# Nanobody mutations at the surface of a treble clef zinc finger protein

The target is a bacterial protein containing a treble clef zinc finger domain; the sequence used here may be only one domain of it. The binding site consists mostly of strands and loops, bordered by a helix.

Target sequence: MSTPIEEMQQLARERGGLCLSDLYINSKSKLWWQCAKGHQWQATPFSVKIRKSWCPVCANNVPHGIEKMQSLAKVKGGKCISREYINSKTTLRWQCKNGHRFQATADSVVQGSWCPKCK

Starting nanobody: EVQLVESGGGLVKPGGSLRLSCAASGFTVSLAVLAWFRQAPGKEREFVSAIRRSGNTYYADSVKGRFTISRDNAKNSLYLQMNSLRAEDTAVYYCAAFIRLGKSSEHPGLGVWGQGTLVTVSS

Structure prediction before any mutation:
Amino acid sequence: MSTPIEEMQQLARERGGLCLSDLYINSKSKLWWQCAKGHQWQATPFSVKIRKSWCPVCANNVPHGIEKMQSLAKVKGGKCISREYINSKTTLRWQCKNGHRFQATADSVVQGSWCPKCK
Amino acid sequence: EVQLVESGGGLVKPGGSLRLSCAASGFTVSLAVLAWFRQAPGKEREFVSAIRRSGNTYYADSVKGRFTISRDNAKNSLYLQMNSLRAEDTAVYYCAAFIRLGKSSEHPGLGVWGQGTLVTVSS
Repeated sequence: MSTPIEEMQQLARERGGLCLSDLYINSKSKLWWQCAKGHQWQATPFSVKIRKSWCPVCANNVPHGIEKMQSLAKVKGGKCISREYINSKTTLRWQCKNGHRFQATADSVVQGSWCPKCK
Repeated sequence: EVQLVESGGGLVKPGGSLRLSCAASGFTVSLAVLAWFRQAPGKEREFVSAIRRSGNTYYADSVKGRFTISRDNAKNSLYLQMNSLRAEDTAVYYCAAFIRLGKSSEHPGLGVWGQGTLVTVSS
């Protein structure tokens, strides 16, 4: 039977990374983690084990965030041309239904900004 | 000043061997989690191997059985013995350390990275 800290260390290895901490206090006391790309962060065992969270840097750069931006563009009749999305401050490339291409942050498009050439 | 300096990289034929070294200063290696990462041209940095404060070692699947990480506390150094090298092992190899700044896992840590050493595996 493994100790709680050994369980966390094994969980990190299954995700391709490491639990950098050596002492487990409880499920709500933060530990240090490292992903396969070397990003380091603090999160509780509860967040990692139960909520299934992992590296926040990698998560912000995962294509599913870009898929949401593509869906938003589709609602406006256009496309999100960019393939990378980090967070709502990321400047993305968009194309409207008339073919105009422009740059805007995800935040500004969510707030109602769209193609400057269409009006 | 906390510092990590890698050495031992170079050109080697497929199937050959290299030993990378990482000299640490400003902290004691036995008190840190130590790791090797690598970054091939045009690719993202990836985990290679780690050694915990306890001495337990871990390896990426792509290098298991071929690479061996070790630590020499007397020389305050980390090593990576690389055997059976393949073309896909070509990369810049980075030494990394995570130093705990307190006794509790909730205390801040310090991540330190070396500048890297190039390993080229080519015929």

Residues are numbered sequentially along each chain, not by an antibody scheme. Initially, the binder's CDR2 lies against target Gln9, Arg13 and Leu18 through Asp22, its CDR3 covers Leu20, Trp32 and Gln40, and its framework meets the stretch around Lys37. All structures and binding effects are computed, so experiments might show something different.

## Tyr58 to Asn

In the starting design, the first incumbent, CDR2 residue Tyr58 rests against target Arg13 and Leu18 and hydrogen-bonds to the arginine. With Asn in its place, predicted affinity falls. The variant yields no reliable binding geometry, so loss of the ring's packing is only a plausible cause.

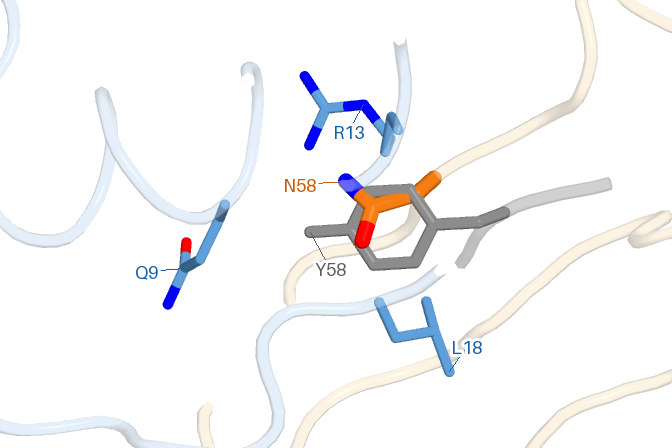
Tyr58 to Asn, with the old side chain in gray, the new in orange, and target Gln9, Arg13 and Leu18 in blue. The close-ups each come from a single predicted structure, whose polar contacts are dashed; the text follows the consensus of the predictions, so the two can differ.

## Arg53 to Lys and His107 to Leu

Binder Arg53, in CDR2, forms a salt bridge with target Asp22 and a hydrogen bond to the Leu20 backbone, while the backbone of CDR3 residue His107 bonds to target Trp32. The double variant is a poorer predicted binder. It cannot be placed with confidence, and neither mutation can be blamed individually.

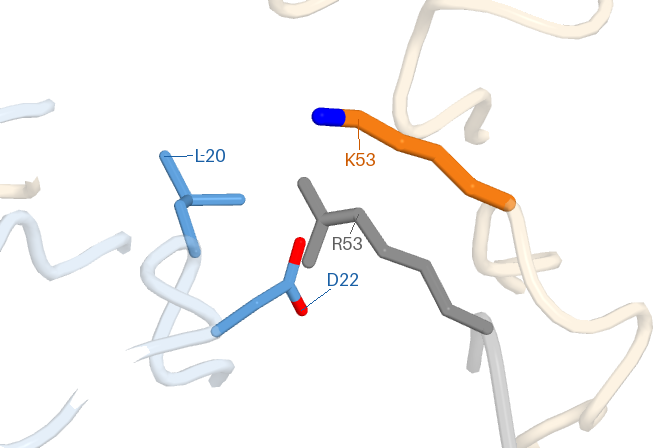
Arg53 to Lys, with target Leu20 and Asp22.

## Ala35 to Ser and Ser105 to Pro

Ala35 in CDR1 has no consistent partner, and Ser105 in CDR3 only skims the target, including Leu23 and Leu31. Mutating both makes the modelled interaction much stronger, and this variant becomes the incumbent. Ser35 hydrogen-bonds to target Gln34 and Pro105 packs against Leu23 and Ile25, although binder Arg53 loses its backbone partner. The added bond, the nonpolar contact and a stiffer loop could each contribute.

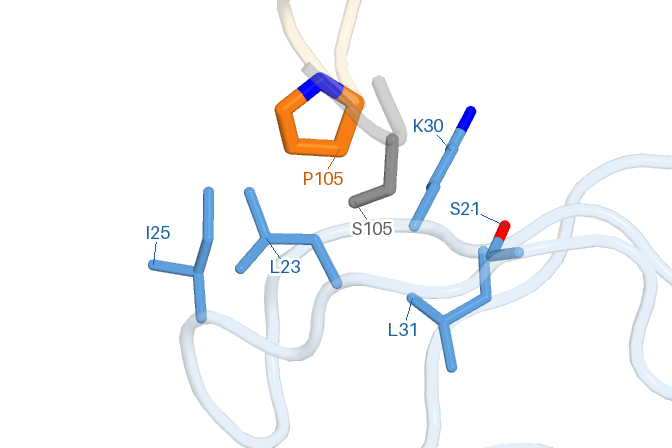
Ser105 to Pro, with target Ser21, Leu23, Ile25, Lys30 and Leu31.

## Lys103 to Ser

Lys103 in CDR3 makes no lasting contact with the target. Shortening it to Ser leaves predicted affinity about level, and the incumbent stays. Ser103 merely grazes target Leu23, suggesting a peripheral position.

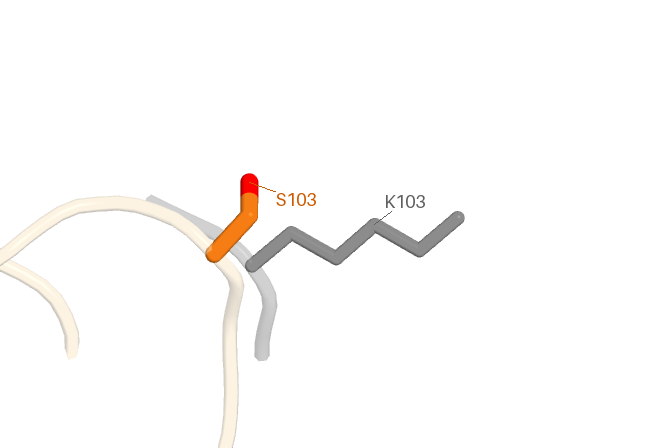
Lys103 to Ser, with the old binder superimposed on the new pose.

## Arg100 to Leu

CDR3 residue Arg100 has only marginal contact with target Asp22. Predicted affinity rises with Leu, and the mutation is carried forward. Leu100 lightly brushes target Leu20 and Asp22, while binder Pro105 gains packing against Leu31. A smaller, nonpolar residue may help the loop settle, though its own contacts explain little.

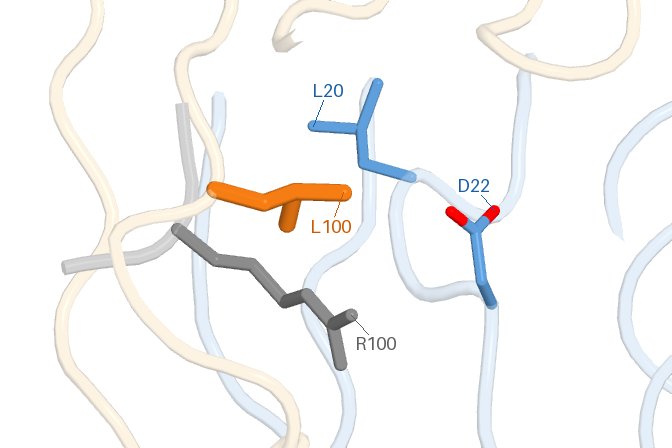
Arg100 to Leu, beside target Leu20 and Asp22.

## Lys103 to Ser alongside Leu100

In the new incumbent, Lys103 just reaches target Leu23. Ser again makes no appreciable difference to the modelled interaction and is not adopted. It keeps the same faint contact, so the lysine's charge appears dispensable.

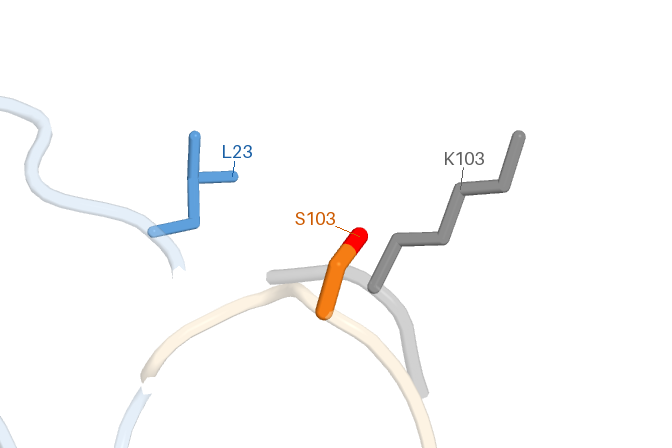
Lys103 to Ser, near target Leu23.

## Tyr58 to Glu

Binder Tyr58 still lies against target Arg13 and Leu18. The Glu variant is a comparable predicted binder, and Tyr stays. Glu58 keeps the Leu18 contact and forms a salt bridge with Arg13, and binder Phe47 gains contact with Leu18. However, binder Arg52 loses its bonds to Ser21 and Asp22 and sits near the like-charged Arg13. Gains and losses may cancel, with Glu offering a charge pairing that Asn cannot.

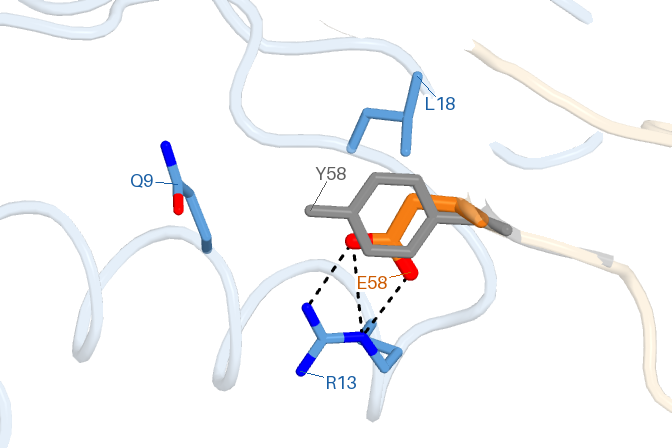
Tyr58 to Glu, with target Gln9, Arg13 and Leu18.

## Arg52 to Ser and Tyr58 to Trp

Arg52 in CDR2 touches target Gln9, hydrogen-bonds to the backbones of Cys19 and Ser21, and pairs with Asp22; binder Tyr58 covers Arg13 and Leu18. With both replaced, the modelled interaction gets weaker. Trp58 preserves the tyrosine's packing, whereas Ser52 has no stable contact. Loss of the arginine's network is the likelier cause, although neither mutation is tested alone.

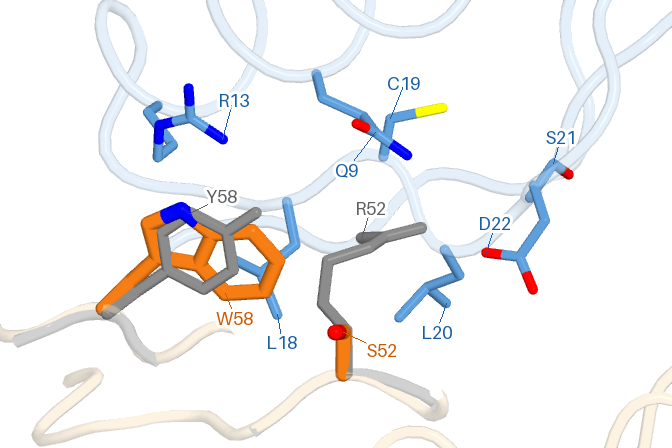
Arg52 to Ser and Tyr58 to Trp, with target Gln9, Arg13 and Leu18 through Asp22.

## Phe98 to Leu

Phe98 in CDR3 sits against target Leu20, Trp32 and Gln40. Leu here makes a poorer predicted binder. It reaches the same residues, and binder Leu100 gains contact with Trp32, but binder Ala50 loses Leu18. A broad aromatic ring probably fills this patch better than a branched side chain.

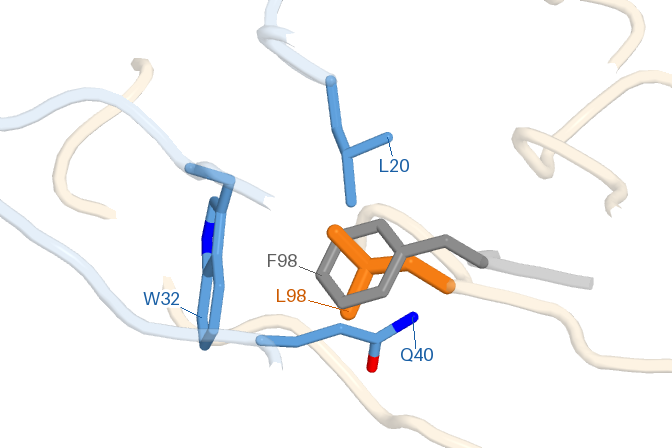
Phe98 to Leu, against target Leu20, Trp32 and Gln40.

## Phe98 to Leu and Gly109 to Trp

This variant repeats the replacement of Phe98 and puts Trp at CDR3 residue Gly109, which scarcely meets target Trp32. Predicted affinity falls sharply, and no dependable pose emerges. The loss exceeds that from Leu98 alone, suggesting that position 109 accommodates a bulky ring poorly.

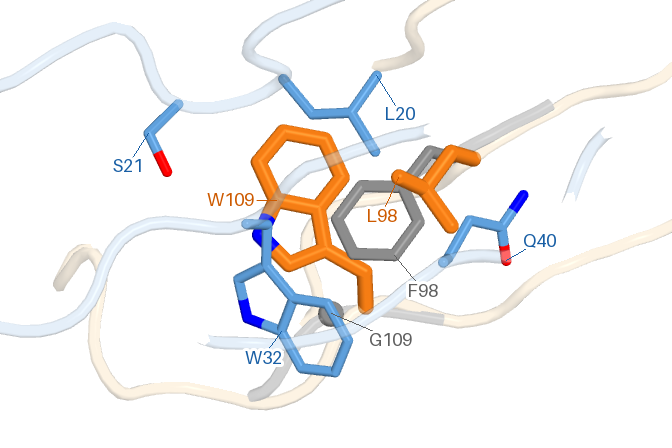
Phe98 to Leu and Gly109 to Trp, with target Leu20, Ser21, Trp32 and Gln40.

## Gly109 to Val

Here binder Gly109, at the fringe of target Trp32, is mutated alone. The modelled interaction weakens. Val109 does pack against Trp32, but the nanobody shifts: its Pro105 leaves target Leu23 and its Trp113 meets target Glu84. Glycine may provide clearance, or a backbone shape, that larger residues cannot.

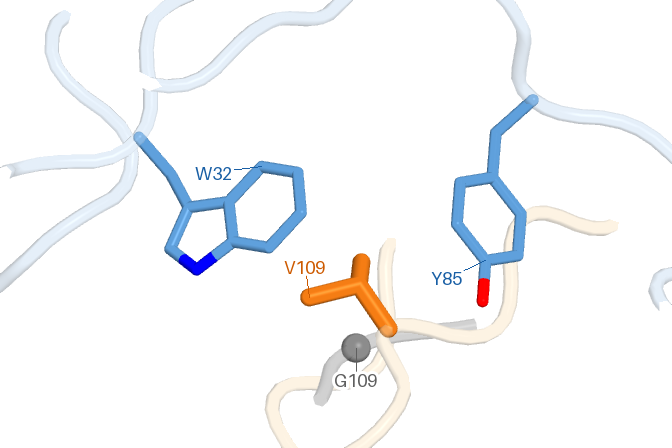
Gly109 to Val, with target Trp32 and Tyr85 and the old binder superimposed on the new pose.

## Val33 to Asp and Lys103 to Ile

Val33 in CDR1 rests on target Leu20, and binder Lys103 grazes Leu23. Together the mutations give a far poorer predicted binder. Both new residues keep those contacts, but CDR2 rearranges: Arg52 trades target Gln9 and Ser21 for Leu18, Ala50 loses Leu18, and Arg53 regains the Leu20 backbone. Placing a carboxylate against nonpolar Leu20 is the probable cost, since position 103 tolerates Ser, though an effect of Ile cannot be excluded.

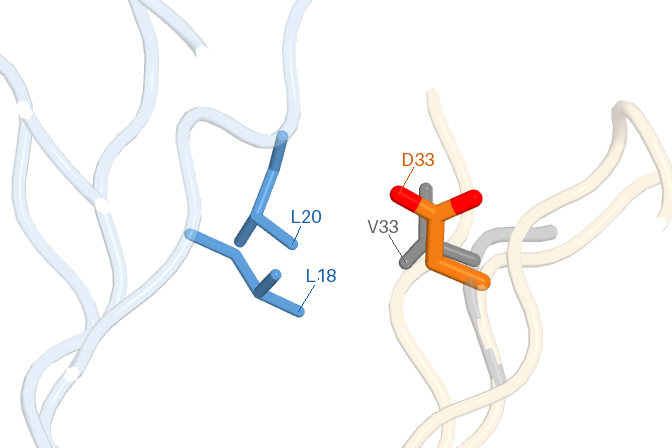
Val33 to Asp, beside target Leu18 and Leu20.

## Glu106 to Leu

Glu106 in CDR3 lies loosely beside target Ser29, Lys30 and Gln42. Predicted affinity is essentially unchanged with Leu, so Glu remains. Leu106 packs against target Ile25, perhaps exchanging weak polar contacts for a nonpolar one of similar worth.

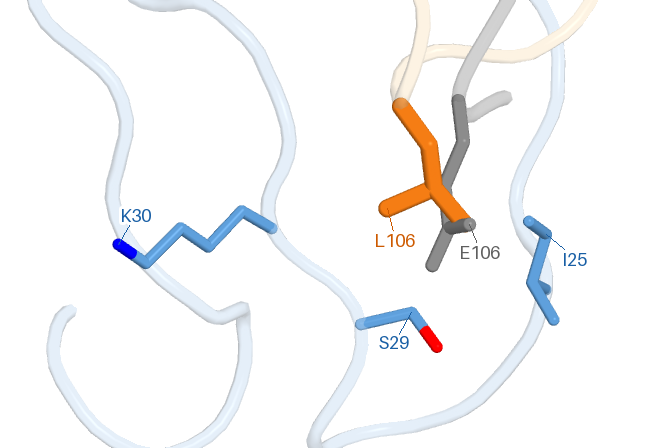
Glu106 to Leu, with target Ile25, Ser29 and Lys30.

## Phe98 to Leu and Leu100 to Arg

Binder Phe98 covers target Leu20, Trp32 and Gln40, while binder Leu100 brushes Leu20 and Asp22. Introducing Leu98 and restoring Arg100 makes the modelled interaction much weaker. The pose is too uncertain to interpret, but the result agrees with the separate comparisons favoring Phe98 and Leu100.

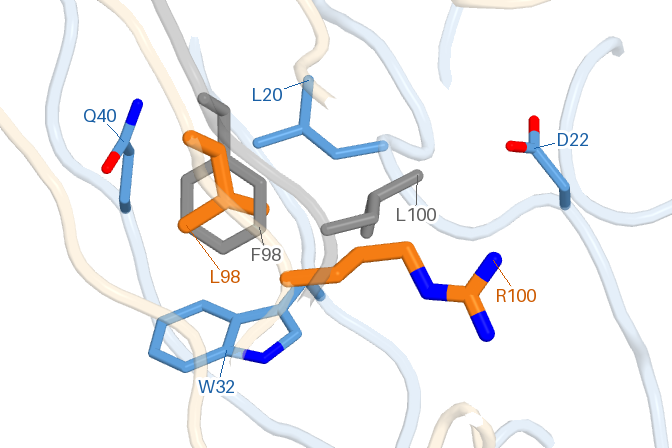
Phe98 to Leu and Leu100 to Arg, with target Leu20, Asp22, Trp32 and Gln40.

## Pro108 to Trp

CDR3 residue Pro108 makes glancing contact with target Trp32. With Trp, predicted affinity holds steady and the incumbent is retained. The larger ring engages Trp32 no further, suggesting that it lies mostly outside the interface.

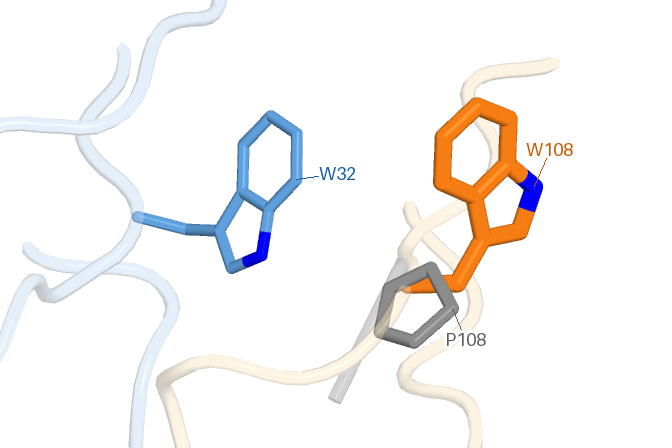
Pro108 to Trp, near target Trp32.

## Pro108 to Leu

The same binder proline beside target Trp32 now becomes Leu. This variant is about as good a predicted binder as the incumbent and is not kept. Leu108 remains marginal, and binder Pro105 loses its packing with target Leu23 and Leu31 at no evident cost.

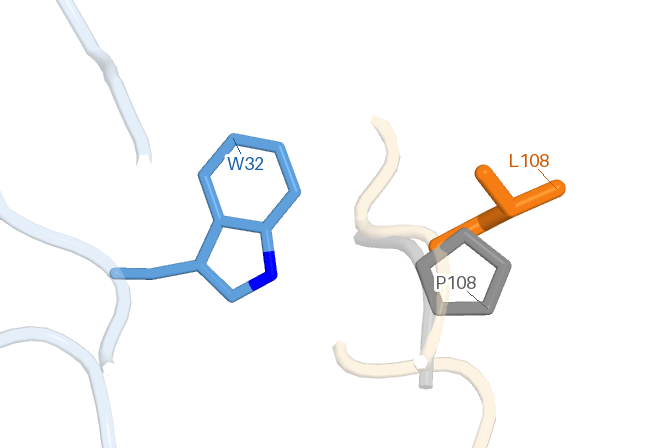
Pro108 to Leu, near target Trp32.

## Phe98 to Thr

Small, polar Thr replaces the binder ring that spans target Leu20, Trp32 and Gln40. Predicted affinity falls steeply. Thr98 still touches Leu20 and Gln40, even hydrogen-bonding to the latter, but loses Trp32. The order of Phe, then Leu, then Thr suggests that nonpolar coverage matters more here than an added hydrogen bond.

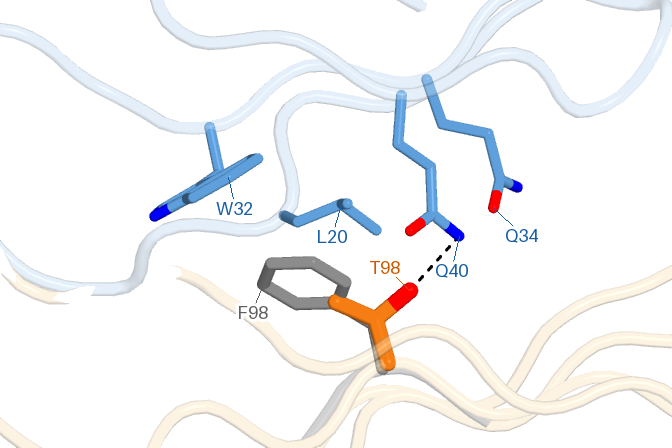
Phe98 to Thr, with target Leu20, Trp32, Gln34 and Gln40.

## His107 to Ser

Binder His107 hydrogen-bonds to target Trp32 through its own backbone. The Ser variant is a better predicted binder and becomes the incumbent. That bond persists, and neighboring Glu106 now packs against target Ser29 and Lys30 and bonds to the Lys30 backbone, while binder Pro105 loses Leu31. The smaller side chain may let this part of CDR3 approach more closely.

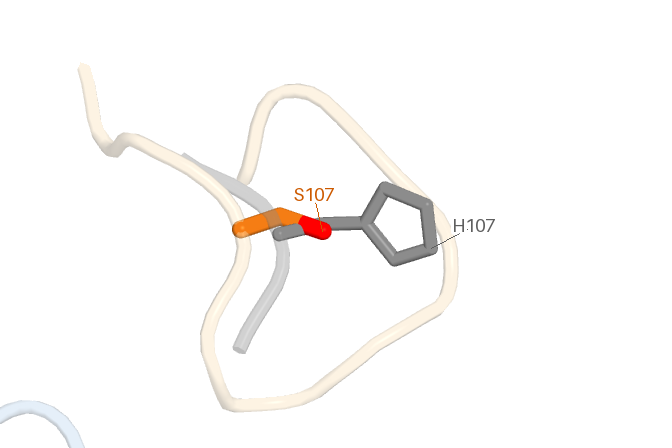
Close-up of His107 to Ser in the binder.

## The resulting design and the target's preferences

The best design carries Ala35 to Ser, Arg100 to Leu, Ser105 to Pro and His107 to Ser. It is a far better predicted binder than the start, with a confidently modelled interface.

Final nanobody: EVQLVESGGGLVKPGGSLRLSCAASGFTVSLAVLSWFRQAPGKEREFVSAIRRSGNTYYADSVKGRFTISRDNAKNSLYLQMNSLRAEDTAVYYCAAFILLGKSPESPGLGVWGQGTLVTVSS

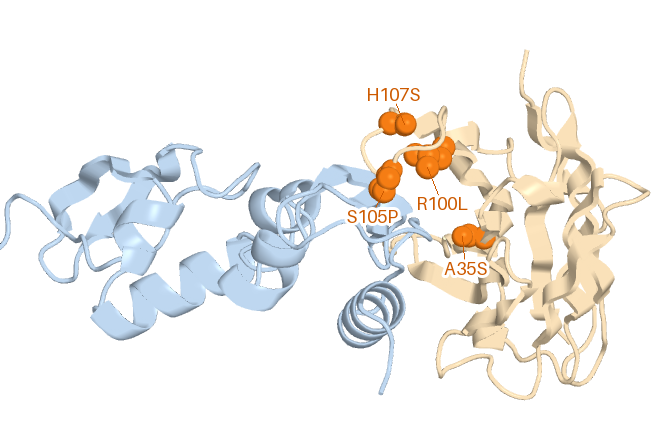
The final complex, with the target in pale blue, the binder in pale orange and the mutated side chains as orange spheres.

The predictions favor a nonpolar center, with aromatic binder Phe98 over target Leu20 and Trp32, and binder Val33 against Leu20. Beside it, binder Arg52 and Arg53 pair with target Asp22, and position 58 meets target Arg13 with either a ring or a negative charge. In the framework, which is never varied, Phe37, Glu44, Arg45, Phe47 and Trp113 hold target Ala36 through Gly38.

The models also prefer binder Ser35 and Pro105, tested only together, facing target Gln34 and the Leu23 and Ile25 patch respectively. In CDR3 they favor Leu over Arg at 100, a small Ser at 107 and Gly at 109, while 103, 106 and 108 tolerate the single mutations tried. They argue against shrinking Phe98, enlarging Gly109 or placing Asn at 58 and, less directly, against removing Arg52 or putting a negative charge at 33.